# Fitting an antibody to a helical surface of a DUF4760 protein

The binder, an antibody Fv, covers a mostly helical surface of a DUF4760 domain-containing protein from Phycisphaerales, where hydrophobic side chains lie among acidic and basic ones.

Target sequence: MITYTLILQTVGSLTGVATSTSLIIAYRHLRLVNRNSQIAFEDALSREFRQVVNRLPLRALLGESLTDAELSASLTSFYWYFDLTNEQVFLRRHGRVSALTWRNWSEGVERTMRRPAFARAWSELDAGAVGVFNDLRRFVDEGFGADPIEWRSSRARGGSKDSAGLSRSPVRTRQSVRLGRRLSGSIPLAPWRRRSRG

Starting design: VH: QVQLQESGGGLVNLGGSMTLSCVASGFTSLRDYFSWVRQTPEKTLELVAAIVPFLDVKYYPDTLKGRVTISRDNAKKTLYLQMSSLNFEDTALYYCARSQDRSRALDYWGQGTTVTVSS VL: DIELTQSPPSLPVSLGDQVSISCRSSQSSPHPLIQGYYHWYLQKPGQSPKLVIYKASNRASGVPDRFSGSGSGTDFTLKISRVAAEDLGLYFCSQTLGLRITFGSGTKLEIK

Every structure and binding outcome here is computed rather than measured. Numbering runs sequentially along each chain, not by an antibody scheme. Binder residues are marked heavy or light, and unmarked residues belong to the target.

Initially, the heavy chain covers A119, W122 and F144 and forms salt bridges with D68, D126 and D141. The light chain lies over L75, Y79 and E124. Each step mutates the parent sequence, the best design so far.

## Step 1. Heavy F54Q

Heavy F54, in CDR-H2, rests against D141. With glutamine here, the design is predicted to bind more tightly and becomes the parent sequence.

The glutamine touches V140 and hydrogen-bonds to D141, whose carboxylate probably suits an amide better than a nonpolar ring. Elsewhere, heavy R31 gains a salt bridge to D141 and heavy R104 a hydrogen bond to the S123 backbone, while light R100 loses its bridge to E124.

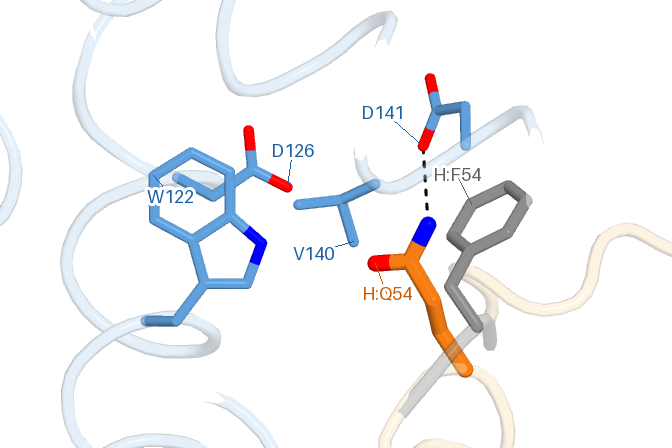
Heavy F54Q, with the old side chain gray, the new one orange, and target W122, D126, V140 and D141 blue. Here and below, any dashes link polar atoms that lie close in one sampled model; the text counts only contacts that most of the models share.

## Step 2. Heavy R31H + light H31S + light G98Y

Heavy R31 pairs with D126 and D141. Light H31 contacts S72, L75 and T76, and light G98 grazes E124. Predicted binding is weaker, so the parent sequence stays.

The tyrosine hydrogen-bonds to S72 and engages E124, but position 31 loses contact in both chains. Those losses may outweigh the gain.

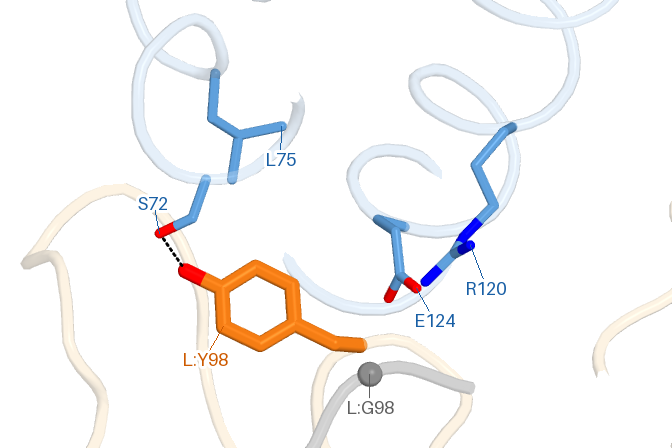
Light G98Y with target S72, L75, R120 and E124.

## Step 3. Light I34M

Light I34, in CDR-L1, leans on L75. Predicted binding is essentially unchanged, and the mutation is not kept.

Methionine reaches A127 and G128 instead, while light P32 takes up contact with L75. This looks like an even exchange.

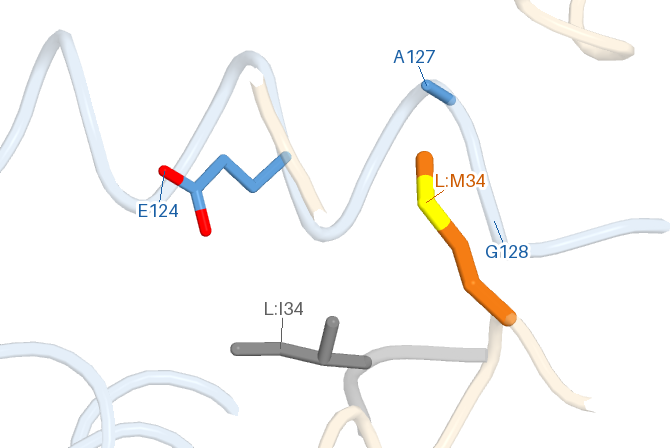
Light I34M with target E124, A127 and G128, the old binder overlaid on the new pose.

## Step 4. Heavy L55I + heavy R104L + light L99V

Heavy L55 sits among A119, W122, V140 and F144. Heavy R104 bonds to the S123 backbone, and light L99 contacts R120 and E124. The variant is predicted to bind far more weakly and is dropped.

Isoleucine misses W122 and V140, leucine cannot supply the arginine's hydrogen bond, and valine only brushes the target. Reduced reach is a plausible common cause, though no single mutation can be blamed.

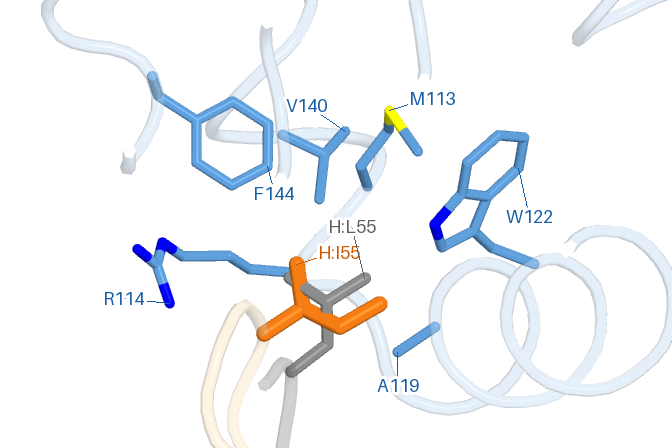
Heavy L55I with target A119, W122, V140 and F144.

## Step 5. Light P30N + light L33Y + light L99H

Light P30 skims S72, light L33 lies against L75, Y79 and L125, and light L99 meets R120 and E124. By the model, this design is much less likely to bind, and the parent sequence stands.

The pose shifts. Tyrosine contacts T76 and Y79 but neither target leucine, and asparagine finds no partner. Histidine hydrogen-bonds to S123, yet heavy R31 loses its D141 bridge and heavy R104 its S123 bond. The new rings may fit poorly where leucines sat.

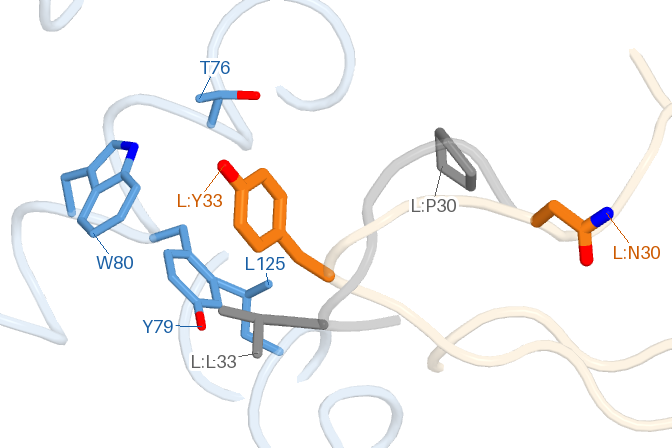
Light L33Y + light P30N with target T76, Y79, W80 and L125, the old binder overlaid on the new pose.

## Step 6. Heavy R104N + light P30D + light L99V

Heavy R104 reaches the S123 backbone, light P30 grazes S72, and light L99 contacts R120 and E124. Predicted binding weakens, and the set is discarded.

Neither asparagine nor aspartate holds a contact, and valine again falls short. New hydrogen bonds elsewhere, to D68 and G128, apparently do not compensate.

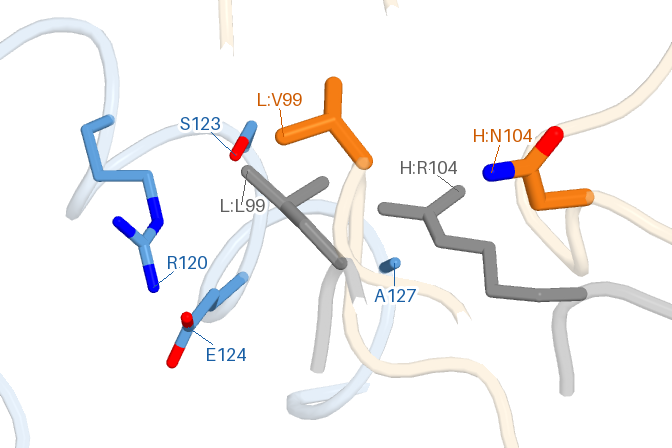
Light L99V + heavy R104N with target R120, S123, E124 and A127.

## Step 7. Light Q35E

Light Q35 has no lasting target contact in the parent sequence. Predicted binding stays level, and glutamine is retained.

Glutamate also finds no partner, which probably explains why its charge matters little.

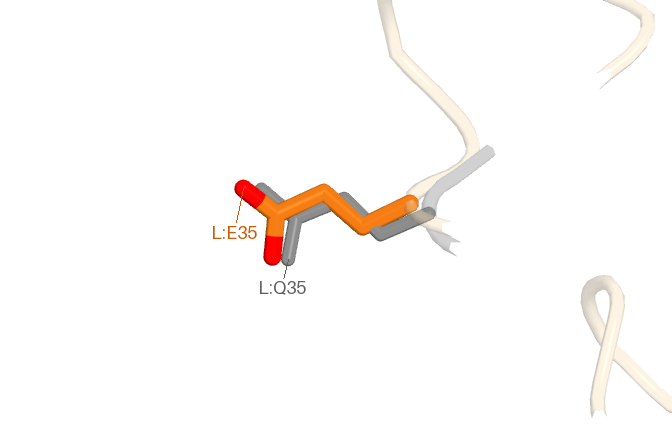
Light Q35E, with no target residue near enough to draw.

## Step 8. Light L33R

Light L33 occupies the patch formed by L75, Y79 and L125. The arginine variant is predicted to bind more weakly, so leucine stays.

In a shifted pose, arginine merely skims G128, A129 and V132. Heavy R31 loses its D141 bridge and heavy R104 its S123 bond. This hydrophobic patch seems unsuited to a charged side chain.

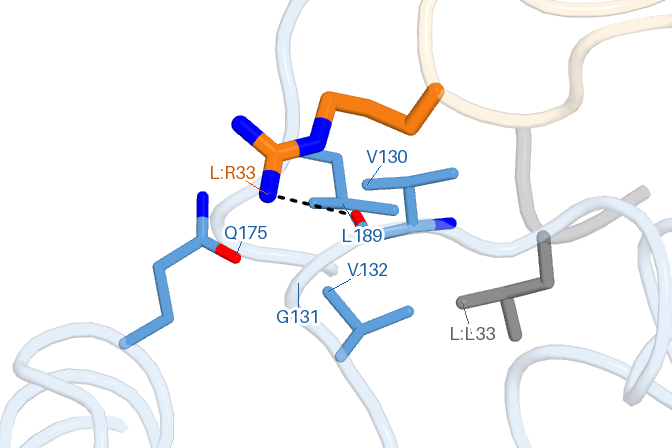
Light L33R with target V130, G131 and V132, the old binder overlaid on the new pose.

## Step 9. Heavy P53V + heavy L55F + light L97A

Heavy L55 contacts A119, W122, V140 and F144, while heavy P53 and light L97 have no stable partners. Predicted binding is stronger, and this becomes the parent sequence.

Phenylalanine keeps the leucine's contacts and adds R114. Valine stays off the target, and alanine grazes E124. Heavy Q54 trades its D141 hydrogen bond for backbone-mediated bonds with R114 and V140. The larger ring may fill the hydrophobic site better, but removing proline could also reshape the loop, so the credit belongs to the set.

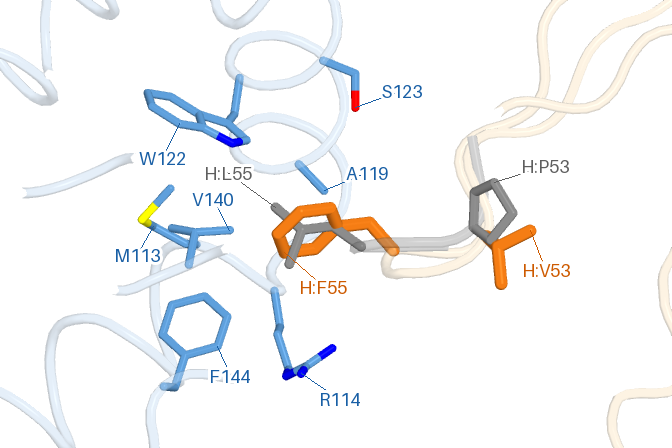
Heavy L55F + heavy P53V with target R114, A119, W122, V140 and F144.

## Step 10. Light P32F

Light P32 makes no persistent target contact. The mutant is about as likely to bind, by the model, and is not adopted.

The ring only brushes T76, probably burying too little surface to matter.

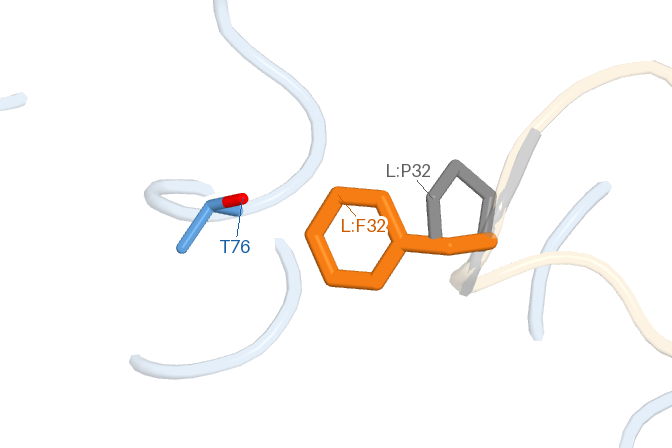
Light P32F with target T76.

## Step 11. Heavy V57L + heavy R102P + light L99A

Heavy V57 touches A119 and R120. Heavy R102, in CDR-H3, bridges to D126 and D141, and light L99 covers R120, S123 and E124. Predicted binding is far weaker, and the parent sequence remains.

Leucine preserves the valine's contacts. Proline touches A127 but cannot form salt bridges, and alanine loses the target altogether. These two losses are the likelier causes.

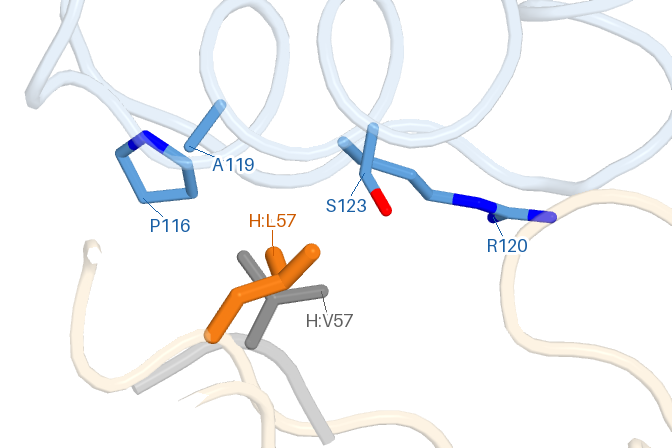
Heavy V57L with target P116, A119, R120 and S123.

## Step 12. Heavy L30S + light Y37L + light A97L

Heavy L30 skims D141 and G143, light Y37 hydrogen-bonds to the backbone of A127 and G128, and light A97 grazes E124. Predicted binding hardly moves, and none is kept.

Serine makes no contact, and both leucines touch only lightly. The tyrosine's bonds may be dispensable, or offset by new CDR-H3 contacts with D126 and A127.

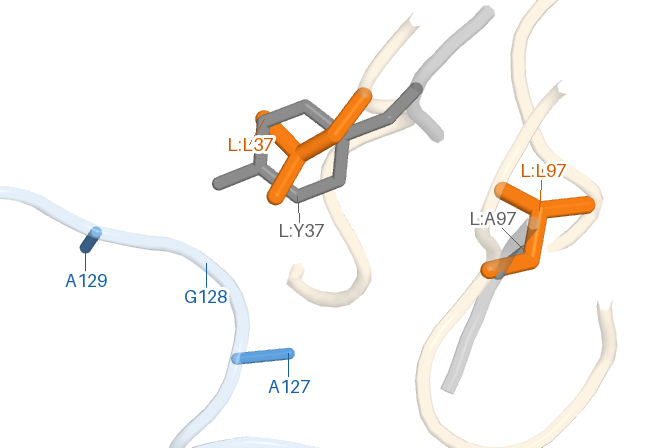
Light Y37L + light A97L with target A127, G128 and A129.

## Step 13. Heavy L30K

Heavy L30 lies at the rim, just reaching D141 and G143. The design is predicted to bind about as tightly, so the parent sequence is unchanged.

Lysine forms no lasting contact. A positive charge near an acid does not guarantee a salt bridge.

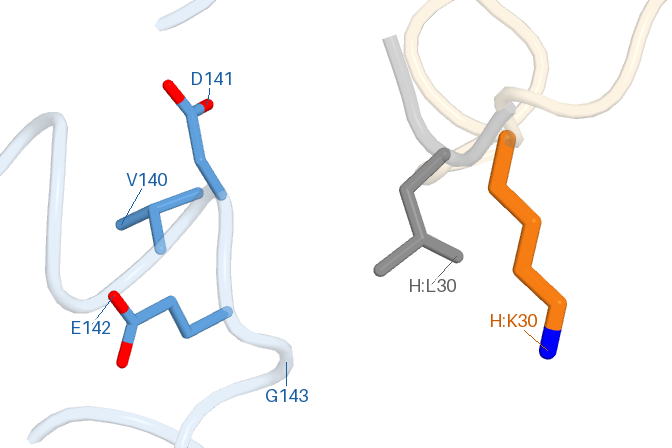
Heavy L30K with target V140, D141, E142 and G143.

## Step 14. Heavy V52T + light I34A + light Y37K

Heavy V52 brushes S123, light I34 rests on L75 and E124, and light Y37 bonds to A127 and G128. The model makes this variant much less likely to bind, and it is set aside.

Threonine behaves like the valine, lysine keeps the G128 bond, and alanine loses contact. Since step 12 tolerates losing the tyrosine, the missing isoleucine or the added charge seems more suspect.

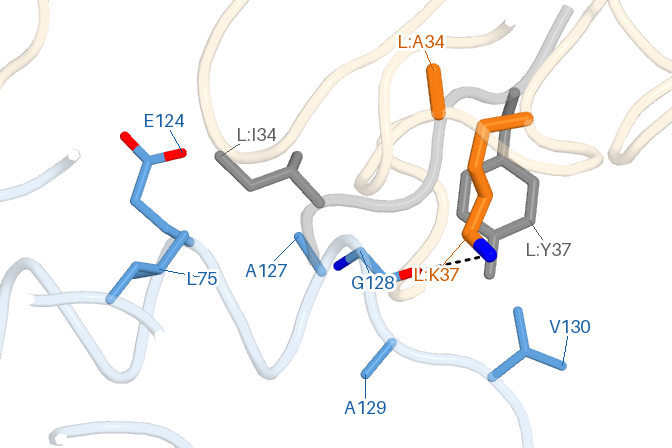
Light Y37K + light I34A with target L75, E124, A127 and G128.

## Step 15. Light I34H

Light I34 spans L75 and E124. With histidine, predicted binding is weaker, so isoleucine stays.

Histidine keeps both contacts and adds a hydrogen bond to E124, while light Y37 loses its bond to A127. The contacts do not clearly explain the result.

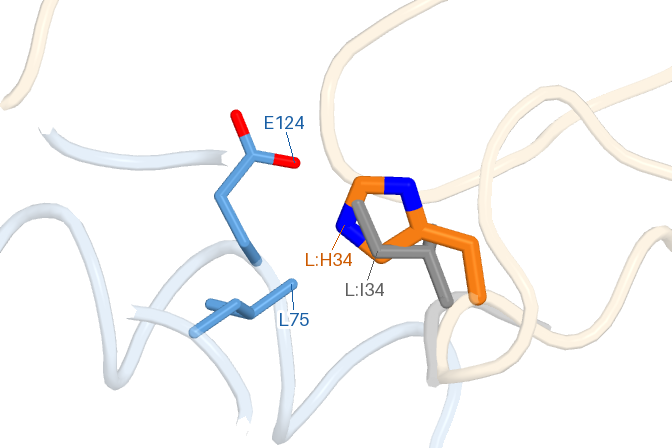
Light I34H with target L75 and E124.

## Step 16. Heavy F55L + light L33G + light I34V

Heavy F55 contacts R114, A119, W122, V140 and F144. Light L33 covers L75, T76 and Y79, and light I34 meets L75 and E124. This combination is predicted to bind far more weakly and is dropped.

Leucine misses W122 and V140, while glycine and valine retain only glancing contacts. Shrinking side chains on both hydrophobic patches probably loosens the fit.

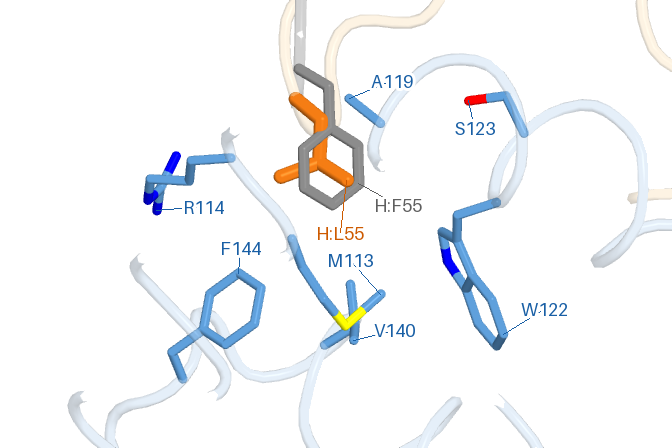
Heavy F55L with target R114, A119, W122, V140 and F144.

## Step 17. Heavy V57H

Heavy V57 sits against A119 and R120. By the model, the mutant is less likely to bind, and valine is retained.

Histidine keeps R120 but loses A119, and light L99 also comes off R120. A bulkier, polar ring may suit this spot less well than an aliphatic side chain.

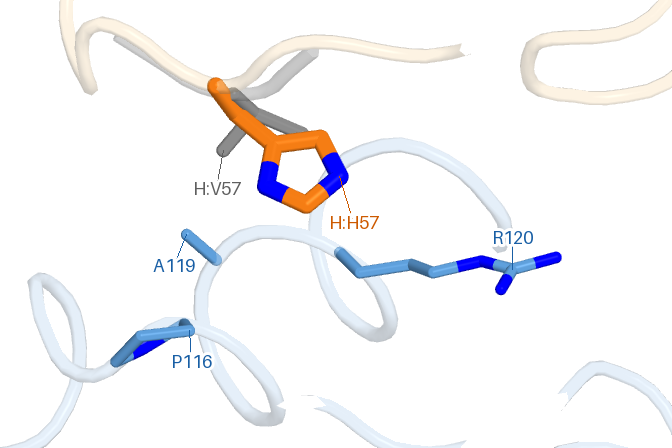
Heavy V57H with target P116, A119 and R120, the old binder overlaid on the new pose.

## What this target wants

The best design comes from step 9 and carries heavy P53V + heavy F54Q + heavy L55F + light L97A. It is predicted to bind far more tightly than the start, with a confidently modelled interface.

Final design: VH: QVQLQESGGGLVNLGGSMTLSCVASGFTSLRDYFSWVRQTPEKTLELVAAIVVQFDVKYYPDTLKGRVTISRDNAKKTLYLQMSSLNFEDTALYYCARSQDRSRALDYWGQGTTVTVSS VL: DIELTQSPPSLPVSLGDQVSISCRSSQSSPHPLIQGYYHWYLQKPGQSPKLVIYKASNRASGVPDRFSGSGSGTDFTLKISRVAAEDLGLYFCSQTAGLRITFGSGTKLEIK

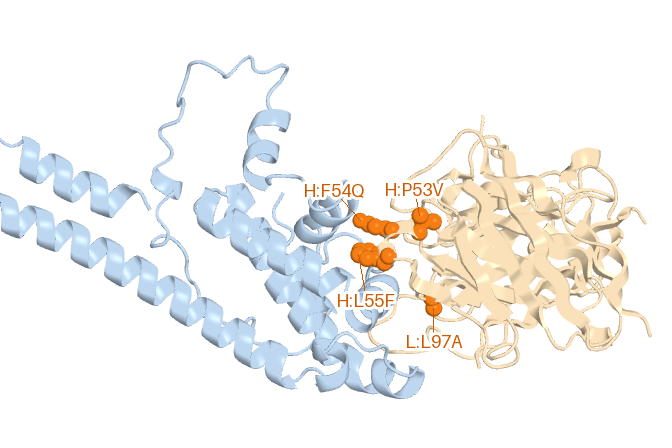
The final complex, with the target pale blue, the binder pale orange, and side chains that differ from the start as orange spheres.

The predictions favor covering two hydrophobic patches. Heavy F55 fills the one around W122 and F144, with a compact valine at heavy 57 nearby. Aliphatic side chains at light 33 and 34 cover the one around L75.

Near acidic D126 and D141, the predictions favor glutamine over phenylalanine at heavy 54, and arginines at heavy 31 and 102. Heavy R104 and light L99 hold the helix around S123. Support for these arginines, light L99 and heavy F55 comes only from combined mutations.

Heavy 30 and light 32 and 35 tolerate the changes tried, with no predicted gain. The predictions argue against arginine at light 33, histidine at light 34 or heavy 57, and shortening the side chains that reach the hydrophobic patches, the helix or the acidic pair.